Engineer: The target is a polynucleotide kinase 3 phosphatase family protein from Oscillatoriales: MYKVLLVDGMGTLTTTLSGQPFSQHPQDLQPLPGVSEAIAYFYRSGWIIIALVNDDQINHPSTPQSLDSAKQEKVSILRLFPAISKIYFSDWTGEYCWSVEFNFEVENKVQIIQTEYQRSDFINLSRLDKTQFDSFRKPEAGMLRLALLELPDDLEEVWMISHYAVDREAAIAAKVNFCPTTTWLKRYKEF

The starting design is a 65-residue minibinder: MKKRFLTSEKRKKVLKEAEEIFAKGNLSSKELLELIKKKFADNPSALWHARHFFYVLHYEEYLEQ

A model of the two together, with the target as the first chain:
């Protein structure tokens, strides 16, 4: 049996160092108070911890951020929270998702593995009609479904933690339990 | 990559066993990594998780390069 914690990025794991509403560069991030302790508790309790992030600046029609800068930012999050197994992030259009993760197969070396996903390559396996896979952009459930598809089938508990309504809506659509960030930080030892 | 998944109970056990090794005083990071390699030699998933835990404990300076 596997236990899975899904977490949002900005507003749940991190805030900016600059004080701006989004990072100004890949290292413009700091942990929110109490989050490191909560993450450590779940890691030591045997939970798989995965971040799922809408990165709306990627392919944004008016103010696009480079994909390379976005990937470096996600690596920065992994270095702030090394207990996180993998980060998935979607673009403005919801057609693309990427993941970054650490790999520890080689002794004395931490490798970064990056993967690209395109929505059009998937079929919604939970439906009889051949409709296109859900958008990777929350509030659609595509990114949550992708993360669950890449996990073992025998899941005991799955919880999504976030401050945003779009994440709650995505969790409902994927039939995943949801807990608001502030409640989680106060009560995580009760899980 | 697929072999890195362990159940929640097996993950907790691996972390506990690895932590007992890491708690041994006066050992270098290289010596600790060799000990976990020997401890988990027959279980690649467990070895992966023990190395992950080593990194989580901020021994990363010996894992770079």
């Amino acid at each position: 049996m596997y236990k899975v914690l899904l977490v949002d990025g900005m507003g749940t794991l991190t805030t900016t160092l600059s004080g701006q509403p989004f990072s100004q560069h890949p290292q413009d991030l700091q942990p929110l108070p109490g989050v490191s302790e909560a993450i450590a508790y779940f890691y030591r309790s045997g939970w798989i911890i995965i971040a799922l992030v809408n990165d709306d600046q990627i392919n944004h029609p008016s103010t696009p951020q480079s994909l390379d800068s976005a990937k470096q930012e996600k690596v920065s999050i992994l270095r702030l929270f090394p207990a996180i197994s993998k980060i998935y992030f979607s673009d403005w259009t919801g057609e693309y998702c990427w993941s970054v993760e650490f790999n520890f197969e080689v002794e004395n070396k931490v490798q970064i593995i990056q993967t690209e996903y395109q929505r059009s390559d998937f079929i919604n396996l939970s439906r009889l009609d051949k409709t296109q896979f859900d958008s990777f952009r929350k509030p659609e459930a595509g990114m949550l479904r992708l993360a669950l598809l890449e996990l073992p089938d025998d899941l005991e508990e799955v919880w999504m933690i976030s401050h945003y309504a779009v994440d709650r809506e995505a969790a409902i659509a994927a039939k995943v339990n949801f807990c608001p960030t502030t409640t989680w930080l106060k009560r995580y030892k009760e899980f | 990559m697929k072999k890195r998944f362990l159940t929640s109970e097996k993950r907790k056990k691996v972390l506990k066993e690895a932590e007992e090794i890491f708690a041994k005083g006066n050992l270098s990071s290289k010596e600790l990594l060799e000990l976990i390699k020997k401890k988990f030699a027959d279980n690649p998933s467990a070895l992966w998780h023990a190395r992950h835990f080593f990194y989580v404990l901020h021994y990363e300076e010996y894992l770079e390069q």

How does it sit?

Analyst: All structures and binding effects here are computed, not measured. The binder's third helix lays W48, H52, Y55 and V56 across a largely hydrophobic patch around target Y43, P82 and F104. Its first helix meets the target's N-terminus and the backbone near G46. Salt bridges join binder R4, E19 and K37 to target E101, R44 and E107, respectively.

Engineer: What does the first round, T7M in the opening loop, do?

Analyst: It is predicted to impair binding severely. Threonine rests against target M1 and Y2, whereas the methionine variant cannot be placed reliably. The longer side chain may not fit there.

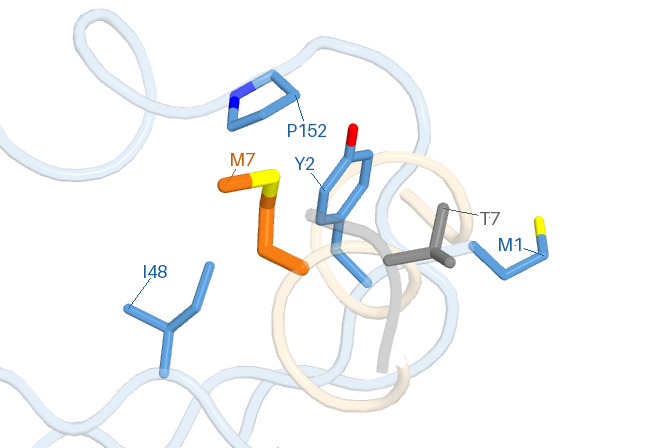
T7M, overlaid on the parent's pose near target M1 and Y2, with the old side chain gray, the new one orange and target residues blue. The close-ups each come from a single predicted structure, whose polar contacts are dashed; a bond that most other predictions lack is treated as absent in the text.

Engineer: And E64F, in the tail?

Analyst: It ranks about level with the parent. Glutamate has no lasting partner, and phenylalanine reaches target F102 and V110, but the added contact brings no evident benefit and is not kept.

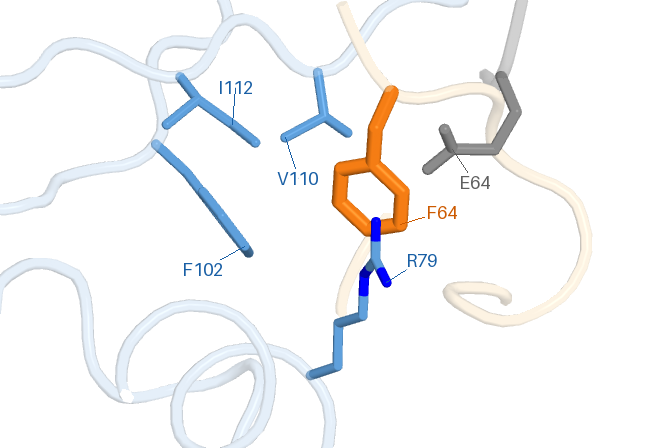
E64F near target F102 and V110, with the old binder overlaid on the new pose.

Engineer: What about E19V, in the first helix?

Analyst: Predicted affinity decreases sharply. Valine cannot form the salt bridge to target R44, and no dependable pose emerges, suggesting that this charge pair helps anchor the helix.

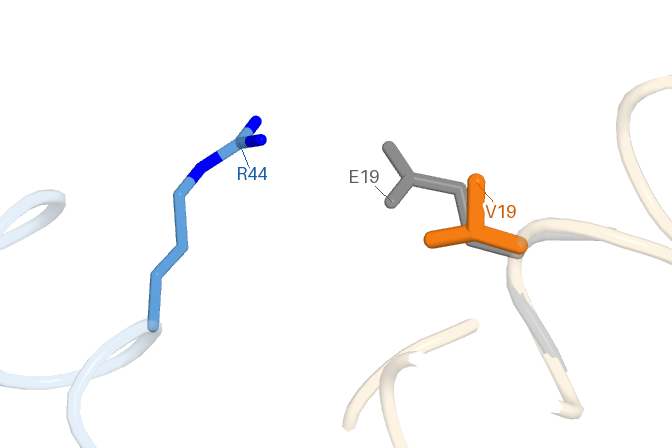
E19V beside target R44.

Engineer: How does K37F fare in the second helix?

Analyst: It comes out behind in the prediction. Lysine pairs with target E107, while phenylalanine finds no stable contact. Binder W48 also loses its hydrogen bond to target N103, though the missing salt bridge seems the likelier cost.

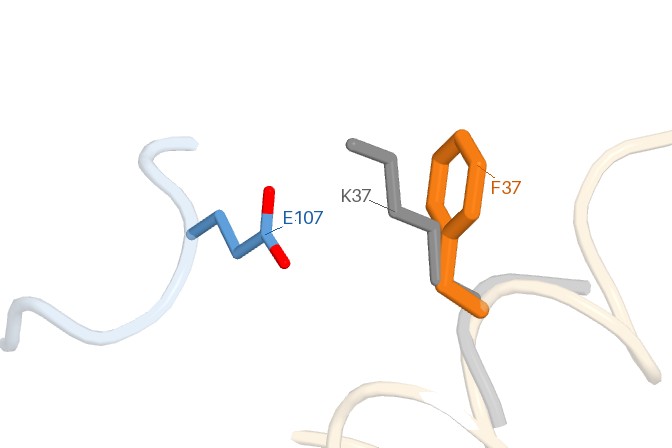
K37F beside target E107.

Engineer: Suppose the first helix takes R11D and E19Y together?

Analyst: That ranks far lower, with no trustworthy pose. The mutations remove both the arginine that hydrogen-bonds to the backbone of target G46 and W47 and the glutamate that pairs with target R44. Their effects cannot be separated, although replacing E19 alone is already costly with valine.

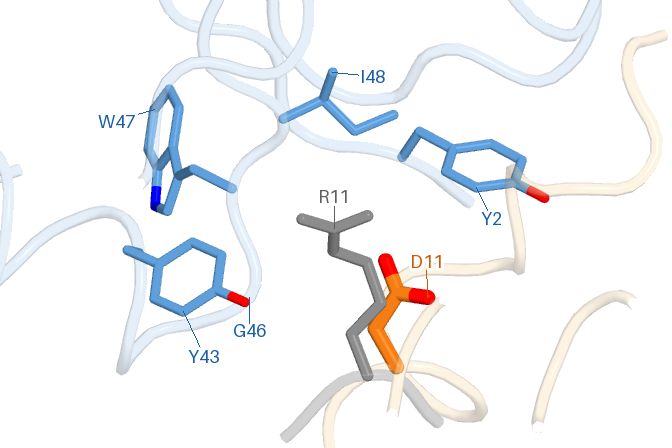
R11D near target Y43, G46 and W47.

Engineer: And S8R with R11I, in the same helix?

Analyst: The modelled interface deteriorates badly. Binder R8 keeps serine's backbone bond to target M1, but loses those to K3 and G46 and brings positive charge close to K3. Binder I11 touches target G46 without arginine's hydrogen bonds. Repulsion may contribute, but neither mutation is tested alone.

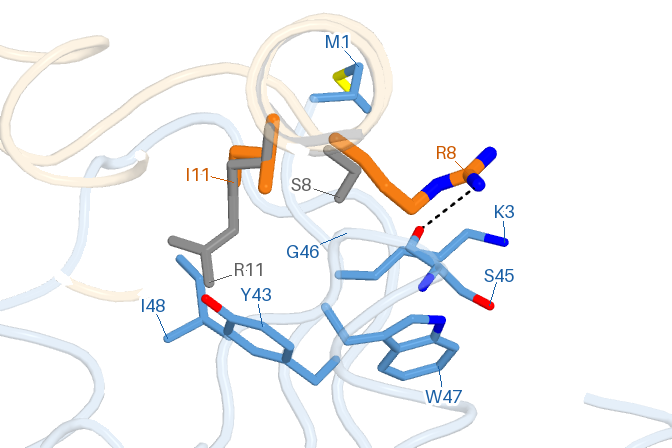
S8R and R11I near target M1, K3 and G46.

Engineer: What happens with R11M alone?

Analyst: It is predicted to improve binding, and becomes the parent. Methionine gives up the hydrogen bonds to target G46 and W47 and lies against Y43 and G46. Those bonds therefore look dispensable, and a flexible nonpolar chain may suit this spot because it costs less to remove from water.

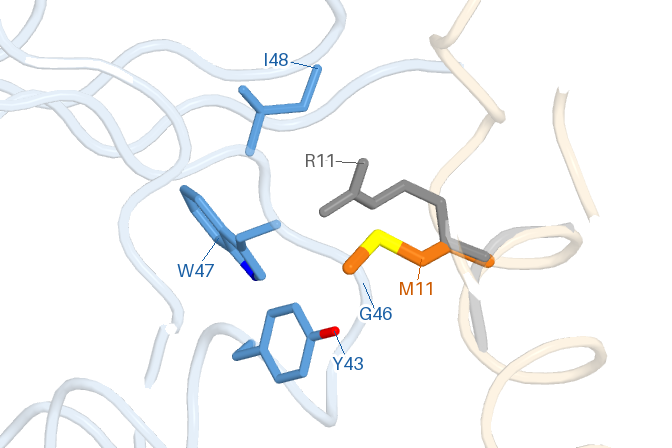
R11M near target Y43, G46 and W47.

Engineer: From there, how about L33M in the second helix with R51N in the third?

Analyst: The pair comes out far behind in the prediction. Methionine only grazes target N108, where leucine sits against it. Asparagine still touches target F104, but loses arginine's backbone hydrogen bonds to F104 and E105 and its contact with E107. Its shorter reach is a plausible cause, though either mutation could be responsible.

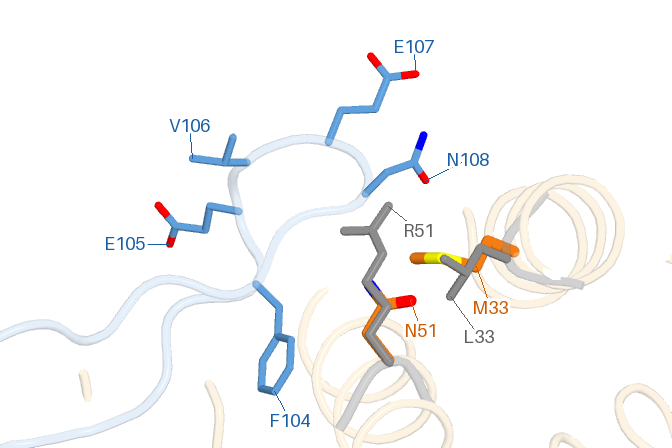
R51N and L33M near target F104, E105, E107 and N108.

Engineer: What does L57K do in the third helix?

Analyst: Predicted affinity decreases. Leucine merely brushes target R44, and lysine puts a like charge beside it, probably causing repulsion. Binder R51 also loses its hold on target E105 and E107.

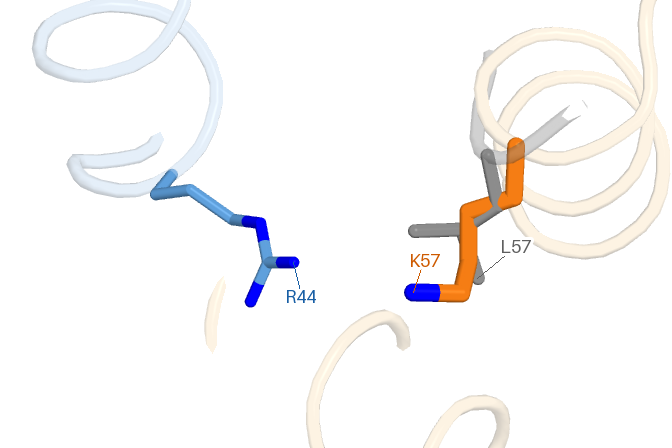
L57K beside target R44.

Engineer: And K30Y, in the second helix?

Analyst: The prediction is essentially unchanged, so the parent stays. Both side chains only skim target N108, which suggests a peripheral position.

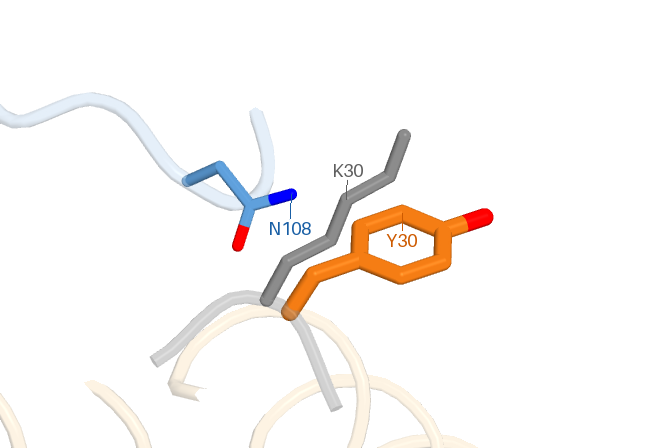
K30Y beside target N108.

Engineer: What about L33K in the second helix with H52K in the third?

Analyst: The modelled interface improves, and both mutations join the parent. Binder K33 keeps the contact with target N108, adds a hydrogen bond to it and reaches the acidic E107. Binder K52 lies against target Y43, A83 and F104 as histidine does, but bonds to the backbone of A83 instead of P82. The bond from binder W48 to target N103, lost with R11M, also returns. Lysine's long hydrocarbon stem and hydrogen-bonding tip may suit both sites, but neither mutation can take sole credit.

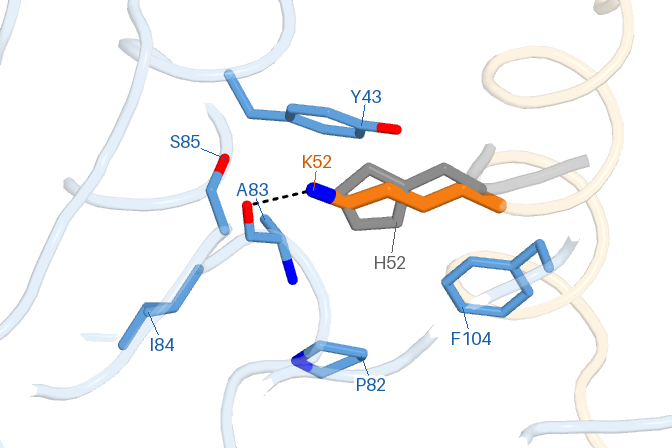
H52K among target Y43, P82, A83 and F104.

Engineer: How does V56M fare in the third helix?

Analyst: It ranks lower. Methionine keeps valine's contacts with target Y43 and P82 and adds A83. However, binder Y62, which engages the target in this parent, loses its contact with F104 and its backbone bonds to V106 and N108. The extra bulk may shift the neighbouring helix.

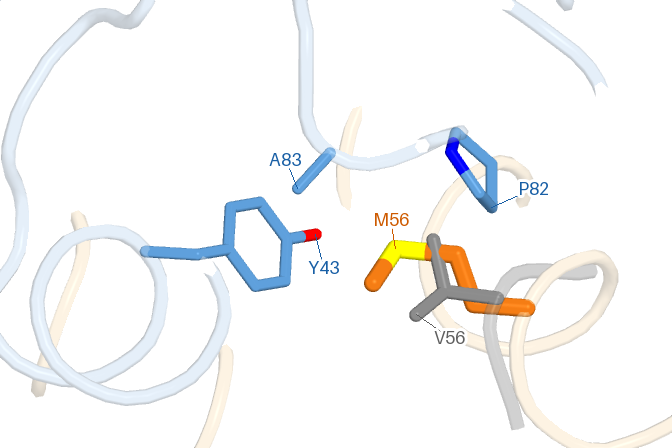
V56M near target Y43, P82 and A83.

Engineer: And W48F, in that same helix?

Analyst: This mutation is predicted to impair binding. Phenylalanine still meets target N103, F104 and E105, but lacks the ring NH to bond with N103. R11M ranks higher despite losing that bond, so the smaller ring or the accompanying loss of contacts at binder K33 and Y62 may also matter.

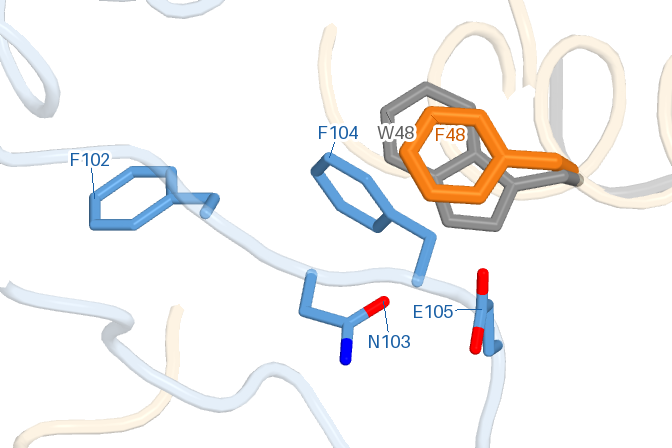
W48F near target N103, F104 and E105.

Engineer: What comes of T7D in the opening loop with Y62Q in the fourth helix?

Analyst: Predicted affinity decreases greatly. Aspartate retains threonine's contacts with target M1 and Y2. Tyrosine covers target F104 and N108 through V110 and bonds to the backbone there, while glutamine scarcely reaches N108 and V110. Binder Y55 also leaves target P82 and F102. Losing the ring is a likely cause, but T7D may share the blame.

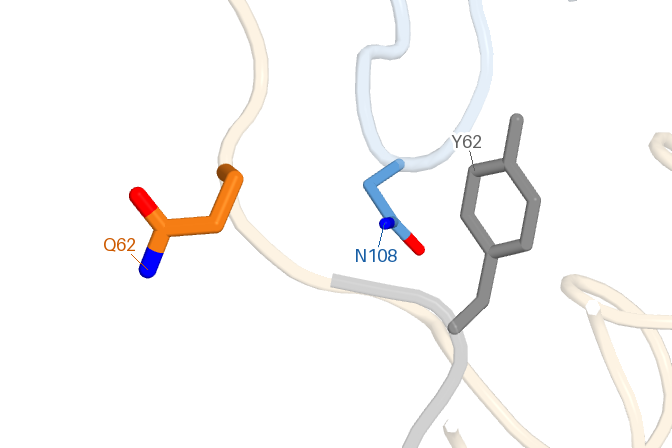
Y62Q near target N108, with the old binder overlaid on the new pose.

Engineer: And L57I, in the third helix?

Analyst: It ranks about the same and is not kept. Like leucine, isoleucine is uncharged and makes only glancing contact with target R44.

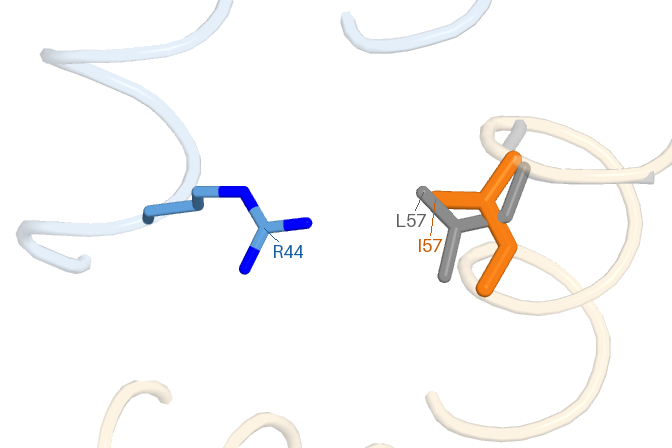
L57I beside target R44.

Engineer: Which design ranks highest overall?

Analyst: The one carrying R11M, L33K and H52K, which comes out ahead of the start in the prediction, with a confidently modelled interface: MKKRFLTSEKMKKVLKEAEEIFAKGNLSSKELKELIKKKFADNPSALWHARKFFYVLHYEEYLEQ

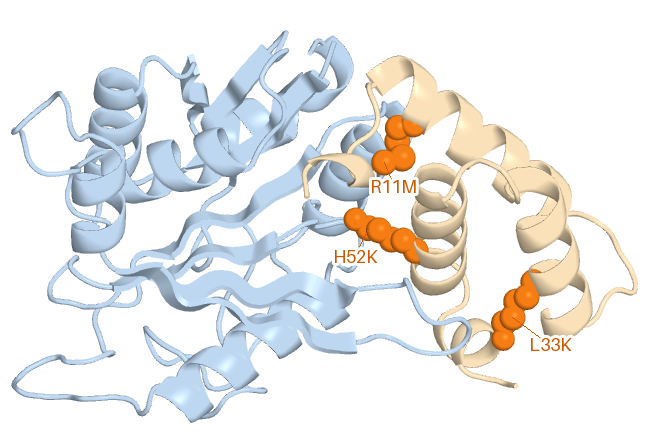
The final complex, with the target pale blue, the binder pale orange and the side chains of R11M, L33K and H52K as orange spheres.

Engineer: So what does this target want from a binder?

Analyst: The predictions favor large aromatics at binder positions 48 and 62 around target F104, with a compact valine at 56 against Y43 and P82. They favor complementary charges: binder E19 facing target R44, and K37 and R51 facing target E107. Flexible, nonpolar methionine suits binder position 11, and lysines at 33 and 52 are favored as a pair.

They argue for keeping binder T7 and S8 small and polar, and against breaking the tested salt bridges or placing positive charge near target R44 and possibly K3. Extra contact alone, as at binder positions 56 and 64, does not ensure a higher predicted affinity.